Covering a stretch of helical protein surface poses a chemical problem. The site here mixed leucines, valines and alanines with polar and charged side chains, and a binder had to bury the nonpolar ones without leaving the polar ones stranded away from water. The target was a short-chain dehydrogenase from Pseudomonas, possibly just one domain of it.

The target's sequence was: MNGYIPLHSTATEHPVLLIDSSASLVDLLVCADRRVRAIHKLMNSLSCMTARTADESDLFQIADIASLLLSDGVALLDVAQGKALQG

The starting minibinder was: RRRRRRDRDDDELLIAILEIVKDAAKAYKDFLEDVAEEIEDDSDDDDDEDELFEEIKLLMKFLEKIPDVLDRLIRKARRRARERRRRADRDDD

Predicted structure:
Amino acid sequence: MNGYIPLHSTATEHPVLLIDSSASLVDLLVCADRRVRAIHKLMNSLSCMTARTADESDLFQIADIASLLLSDGVALLDVAQGKALQG
Amino acid sequence: RRRRRRDRDDDELLIAILEIVKDAAKAYKDFLEDVAEEIEDDSDDDDDEDELFEEIKLLMKFLEKIPDVLDRLIRKARRRARERRRRADRDDD
């Protein structure tokens, strides 16, 4: 349990998804990068839609998915920042 | 303040860039949460959807920079890891 940092993206009382803080700075950044790139692909797909082809439910779902991925990405960057400060 | 100081300066730059990327990602997350809340409130308003797509396009432009900075940060972190291993080898003299 030591060395694990909870992801705050869950609504559960007890966190289920954890970040292994013993992971290297590189691995933490690569994981964060994957989240950001996934969001970029999702938002690029959205920008190809028009208001007539996407309804409000689709836009809400896309925004919700992007927010979830970005929350995890920010958490990973937080851990990476702490690891880089350790020198 | 010799070779150790240069390694500290490189670490400080890496940490500063990382903080900038983290702050940008958090601002983007906050913006997306505002967008999702705005969609939920104005489900019947057609004019807001056109503004929403324009805001999304602006956000896409901002988002393009984050992956580029992350790639550079990963390269810096890889160099840092290699240099630390080489220093460990040299210190074993």
């Amino acid at each position: 349990m030591n060395g694990y940092i909870p992801l705050h993206s869950t609504a559960t009382e007890h966190p289920v998804l954890l970040i292994d803080s013993s992971a290297s700075l590189v691995d933490l950044l690569v994981c964060a990068d994957r989240r950001v790139r996934a969001i970029h692909k999702l938002m690029n797909s959205l920008s190809c839609m028009t208001a007539r082809t996407a309804d409000e439910s689709d836009l809400f779902q896309i925004a919700d998915i992007a927010s979830l991925l970005l929350s995890d990405g920010v958490a990973l960057l937080d851990v990476a920042q702490g690891k880089a400060l350790q020198g | 303040r010799r070779r150790r100081r240069r390694d500290r300066d490189d670490d400080e730059l890496l940490i500063a860039i990382l903080e900038i990327v983290k702050d940008a990602a958090k601002a983007y997350k906050d913006f997306l949460e505002d967008v999702a809340e705005e969609i939920e409130d104005d489900s019947d308003d057609d004019d807001d959807e056109d503004e929403l797509f324009e805001e999304i396009k602006l956000l896409m432009k901002f988002l393009e920079k984050i992956p580029d900075v992350l790639d550079r940060l990963i390269r810096k972190a890889r160099r840092r890891a290699r240099e630390r291993r080489r220093r460990a080898d040299r210190d074993d003299d």

All the structures came from computation, as did every gain or loss in binding, and no experiment checked them. The starting binder, built on two helices, could not be placed on the target with any certainty. A script chose the mutations, and each variant was compared with the best design up to that point, which I'll call the working design.

## Variant 1: positions 11 and 64

Relative to the starting design, D to L at position 11 with E to A at position 64 was predicted to disfavor complex formation. Each mutation removed a negative charge from a binder helix. Neither version settled reliably on the target, so contacts offered no explanation, and the starting sequence remained the working design.

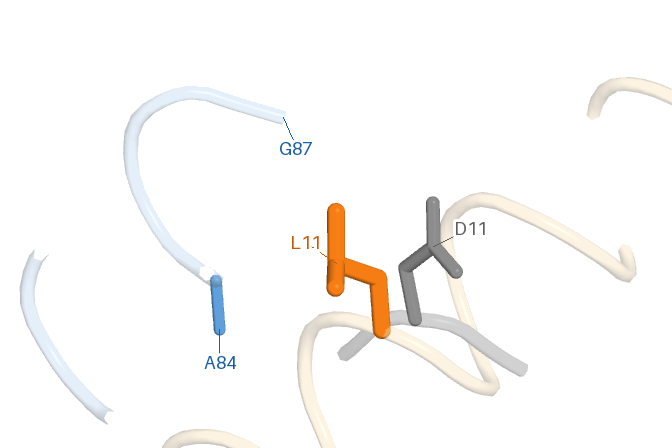
D to L at position 11 is shown with target A84 and G87, with the old side chain in gray, the new one in orange and target residues in blue. In every panel, a dashed line is a polar contact in that particular model; the text goes by what most predictions agree on, which may be fewer bonds.

## Variant 2: positions 29 and 45

For binding, K to L at position 29 with D to P at position 45 was computed to be harmful. The leucine added nonpolar surface to the first helix, and the proline restricted the connecting loop. With the binder's placement still uncertain, I could blame neither, and both were dropped.

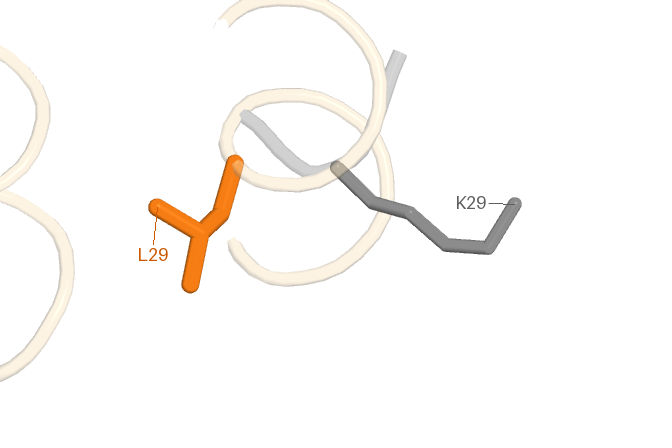
K to L at position 29 is shown with the old binder laid onto the new pose and no target residue near enough to draw.

## Variant 3: positions 60 and 78

Next came M to I at position 60 with R to W at position 78, which appeared in the model to impair binding. Both lay in the second helix. Again there was no trustworthy complex to interpret, and the pair was set aside.

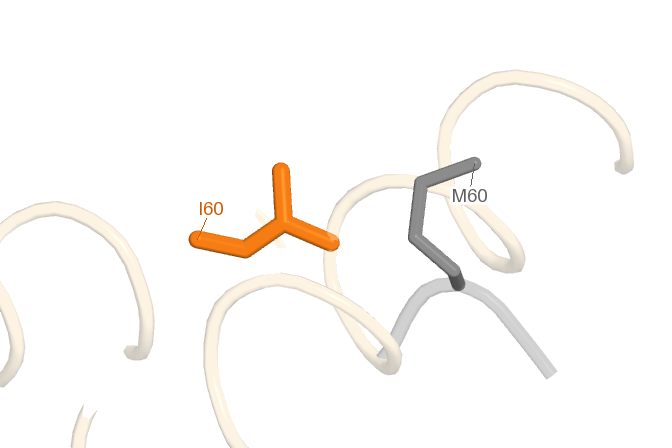
M to I at position 60 is shown with the old binder superposed on the new pose and no target residue within drawing range.

## Variant 4: positions 12, 25 and 49

Against the working design, E to R at position 12, A to L at position 25 and E to R at position 49 were together predicted to favor complex formation. Now the binder had a definite place. Its L25, in the first helix, nestled against target V36, L70 and V74, while its R49 touched target E56 and its R12 found no lasting partner.

A leucine reaches much farther than an alanine and plausibly anchored the binder in that nonpolar patch. But two charges were reversed at the same time, so the credit stayed shared. All three mutations entered the working design.

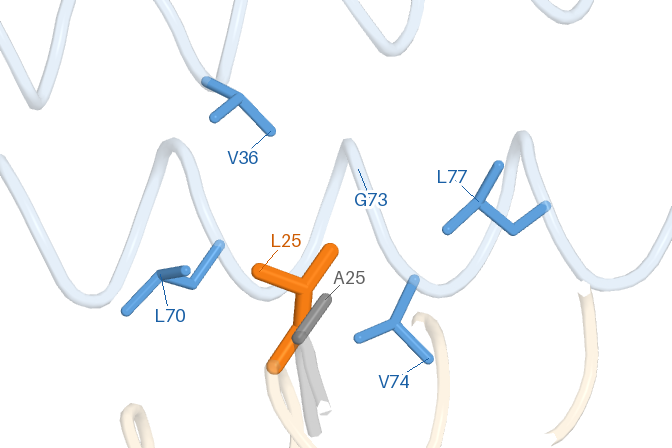
A to L at position 25 is shown among target V36, L70, G73, V74 and L77.

## Variant 5: position 32

L to V at position 32 was predicted to benefit binding. In the binder's first helix, the leucine had rested on target A66, whereas the valine met target A63 and L70. Elsewhere, binder L18 lost touch with target Q81. The shorter side chain may have let the helices sit together more comfortably, and it was kept.

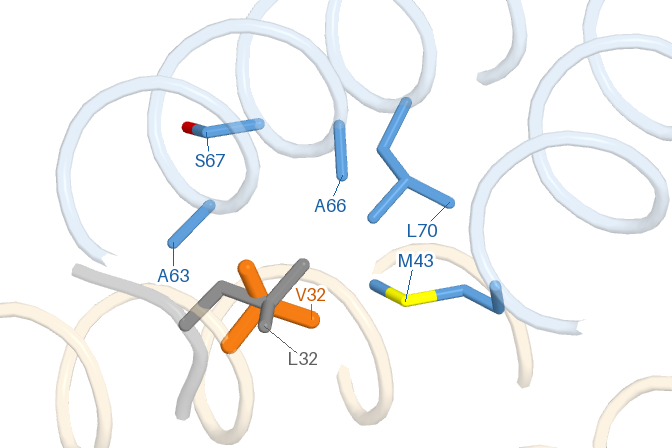
L to V at position 32 is shown with target M43, A63, A66, S67 and L70.

## Variant 6: position 29

The model then took up K to Q at position 29, which appeared to leave binding essentially unaffected. Glutamine lay against target L70 and S71, just as lysine had. This suggested that the side chain's carbon stem mattered more than its charge. The working design retained lysine.

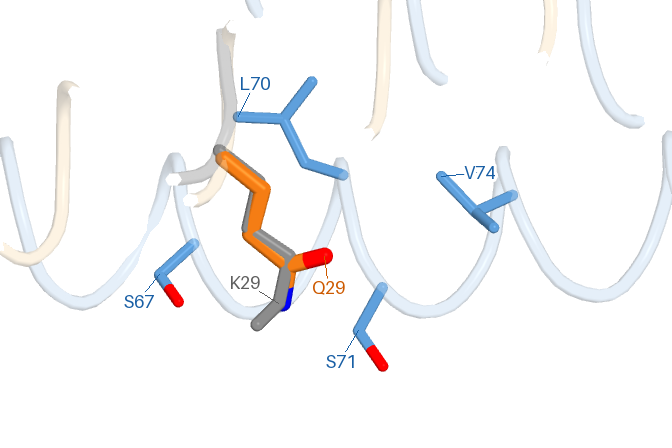
K to Q at position 29 is shown beside target S67, L70, S71 and V74.

## Variant 7: positions 15 and 60

Compared with the working design, I to A at position 15 with M to I at position 60 seemed in the prediction to favor the complex. Binder I15 had leaned on target A84 and L85. The alanine kept L85 and gained a backbone-mediated hydrogen bond to target Q81. Binder I60 kept methionine's contacts with target M43 and N44 and added S47.

Along the binder's first helix, L14 reached target A84, L18 regained target Q81, and K22 moved from target L77 to V74. Trimming position 15 may have let that helix settle closer, though neither mutation was tested alone. Both were carried forward, including the isoleucine that had been discarded in variant 3 with a different partner and no settled pose.

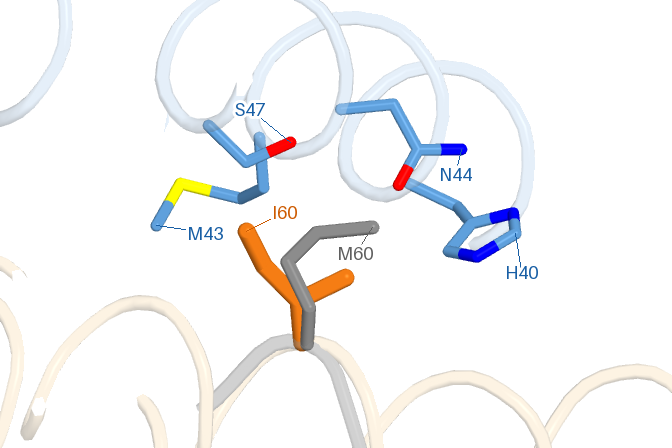
M to I at position 60 is shown with target H40, M43, N44 and S47.

## Variant 8: position 67

For binding, P to I at position 67 was computed to be beneficial. The proline, within the binder's second helix, had touched target V36 and R37, and isoleucine extended that to H40. Binder L63 took up contact with target V36 as binder I66 lost it, binder I56 reached target S47, and binder K22 returned from target V74 to L77.

Proline lacks the backbone hydrogen that a helix normally uses for bonding, so the gain could have come from a more regular helix as well as a larger nonpolar side chain. The isoleucine joined the working design.

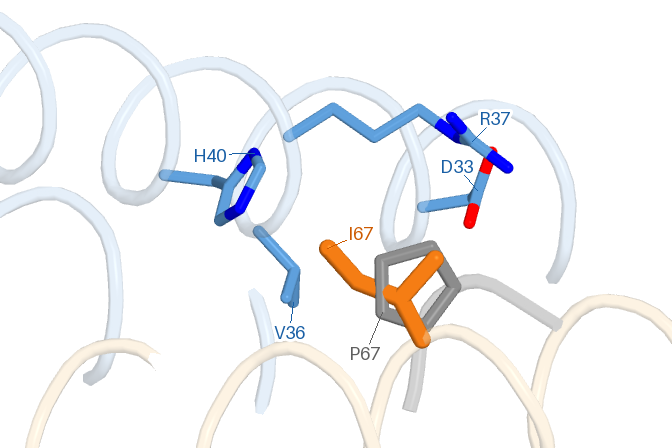
P to I at position 67 is shown against target D33, V36, R37 and H40.

## Variant 9: position 11

Modeled on its own, D to L at position 11 appeared to impair binding. The leucine kept aspartate's contact with target A84 and added G87, but other contacts rearranged. Binder L14 left target A84 for L25, binder L18 reached target L29, binder K22 traded target L77 for V74, and binder I56 lost target S47. My inference was that a local gain had nudged the binder into a poorer overall fit. Aspartate stayed.

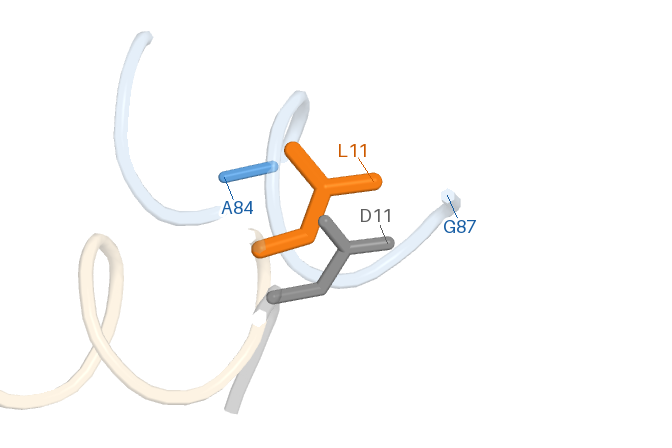
D to L at position 11 is shown near target A84 and G87.

## Variant 10: position 29

Relative to the working design, K to H at position 29 was predicted to make little difference to complex formation. Histidine preserved lysine's contacts, by now with target S67 and L70, and added a hydrogen bond to S67. That bond may only have repaid the cost of shedding water, so lysine remained.

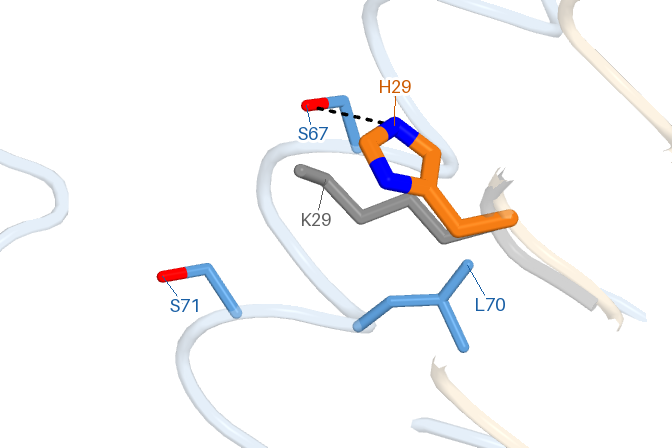
K to H at position 29 is shown with target S67, L70 and S71.

## Variant 11: position 53

F to M at position 53 was predicted to be severely harmful to binding. The phenylalanine, early in the binder's second helix, had lain against target S47. With methionine, the whole binder lost its well-defined placement. That modest contact hardly explained so large an effect, and the rigid ring may also have braced the binder's own fold. Phenylalanine was retained.

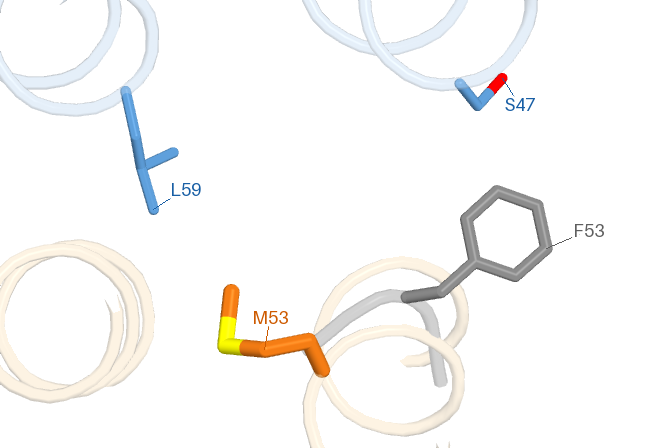
F to M at position 53 is shown with target S47 and L59, the variant laid onto the earlier design's pose.

## Variant 12: positions 1, 3 and 80

The next model combined R to S at position 1, R to L at position 3 and R to Y at position 80, and it appeared to weaken binding. Binder R1 had no stable partner to lose. However, binder R3 had touched target G87, and binder R80 had lain along target L25 while hydrogen bonding to the backbone of target A84.

The replacements held none of these contacts, and binder R84 also lost target G87. Arginine's reach and hydrogen bond donors probably suited the end of the target helix, although the mutations could not be judged separately. None was kept.

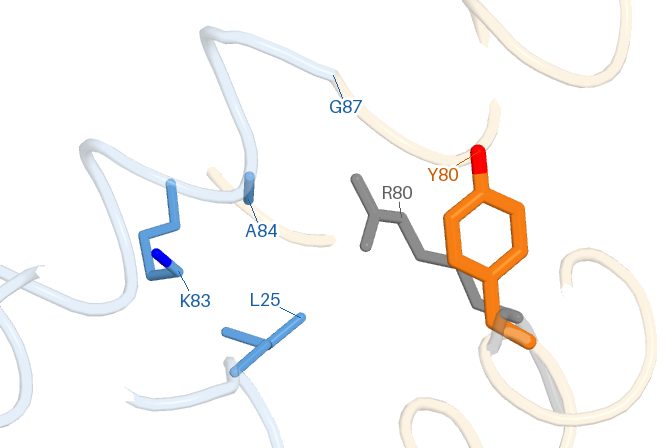
R to Y at position 80 is shown with target L25, K83, A84 and G87.

## Variant 13: positions 39 and 45

Set against the working design, I to V at position 39 with D to S at position 45 left predicted complex formation about the same. Valine still reached target E56 and L59 from the binder's first helix, so isoleucine's extra carbon seemed dispensable. Loop position 45 did not engage the target in either form, and the working design stood.

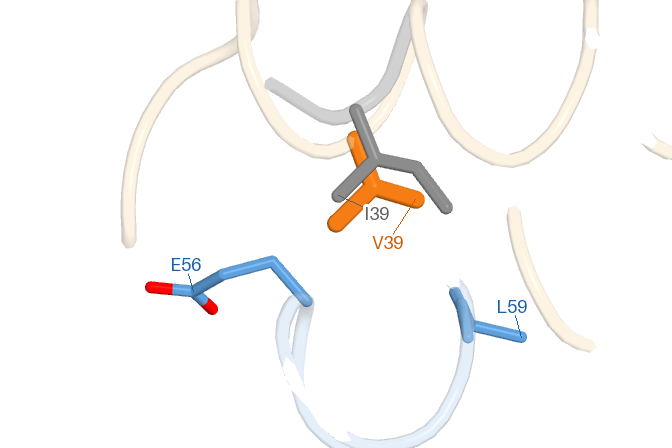
I to V at position 39 is shown beside target E56 and L59.

## Variant 14: positions 11 and 71

For binding, D to L at position 11 with D to E at position 71 was computed to be detrimental. Like the aspartate, binder E71 formed a salt bridge with target R37 while sitting near the negative charge of target D33, which it now also pressed against.

Binder L11 again added target G87 to A84, and binder L14, L18 and I56 shifted as in variant 9, while binder V21 lost target L77. Since the leucine alone had already lowered predicted binding, I could not fault the glutamate. Both mutations were discarded.

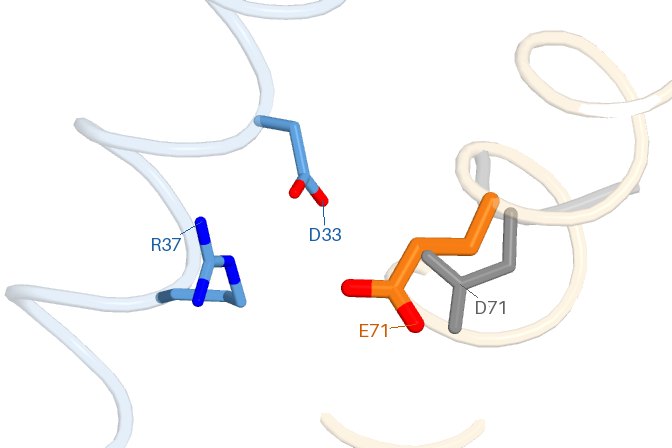
D to E at position 71 is shown with target D33 and R37.

## Variant 15: position 42

In the model of D to M at position 42, binding appeared largely unchanged. Neither side chain kept hold of the target from this binder loop, so the methionine presumably had nothing to bury itself against. It was not adopted.

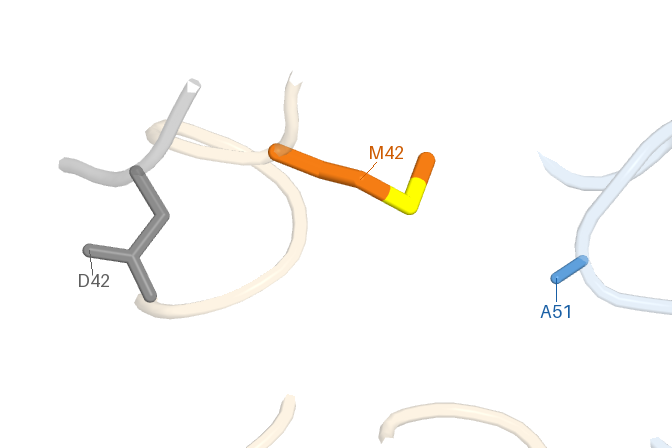
D to M at position 42 is shown near target A51, with the old binder laid onto the new pose.

## Variant 16: position 48

Relative to the working design, D to L at position 48 was predicted to leave complex formation much as it was. This position, at the start of the binder's second helix, stayed clear of the target with either residue. Binder I56 slipped off target S47 without evident cost, and the aspartate remained.

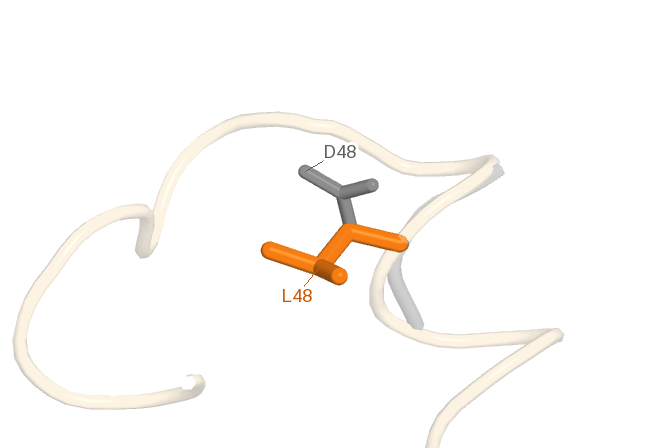
D to L at position 48 is shown, with no target residue close enough to draw.

## The final design and its interface

The best design overall was variant 8, whose sequence was: RRRRRRDRDDDRLLAAILEIVKDALKAYKDFVEDVAEEIEDDSDDDDDRDELFEEIKLLIKFLEKIIDVLDRLIRKARRRARERRRRADRDDD

It carried R12, A15, L25, V32, R49, I60 and I67. Its predicted binding was far better than that of the start, and its interface was modeled with confidence.

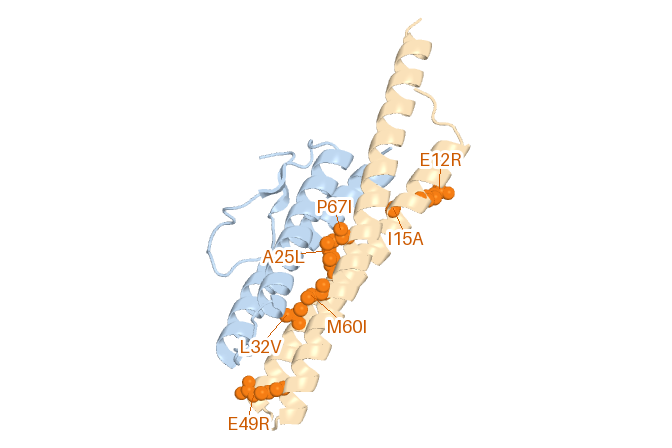
The final complex is shown with the target in pale blue, the binder in pale orange and the side chains that differ from the start as orange spheres.

So what did this target want? The predictions favored two helices presenting well-fitted nonpolar side chains. On the first, binder L25 covered target V36, L70 and V74, with the smaller V32 over target A63, and A15 beside target Q81 and L85. On the second, binder I60, L63, I67, L70 and I74 followed the target helix from M43 back to L29. Position 67 did better with isoleucine than proline, and position 53 much better with phenylalanine than methionine.

Polar contacts flanked that core. Binder K22 paired with target D78 and binder D71 with target R37, while binder E19, E33 and E64 hydrogen bonded to target Q81, S67 and H40, respectively. These were seen in the model but never tested singly. Position 29 accepted lysine, glutamine or histidine.

The predictions argued against leucine at position 11 and against replacing the arginines at positions 1, 3 and 80 together, and they gave no reward for nonpolar residues at positions 42 and 48. They favored nonpolar bulk where the target had a place for it, sized to fit that place.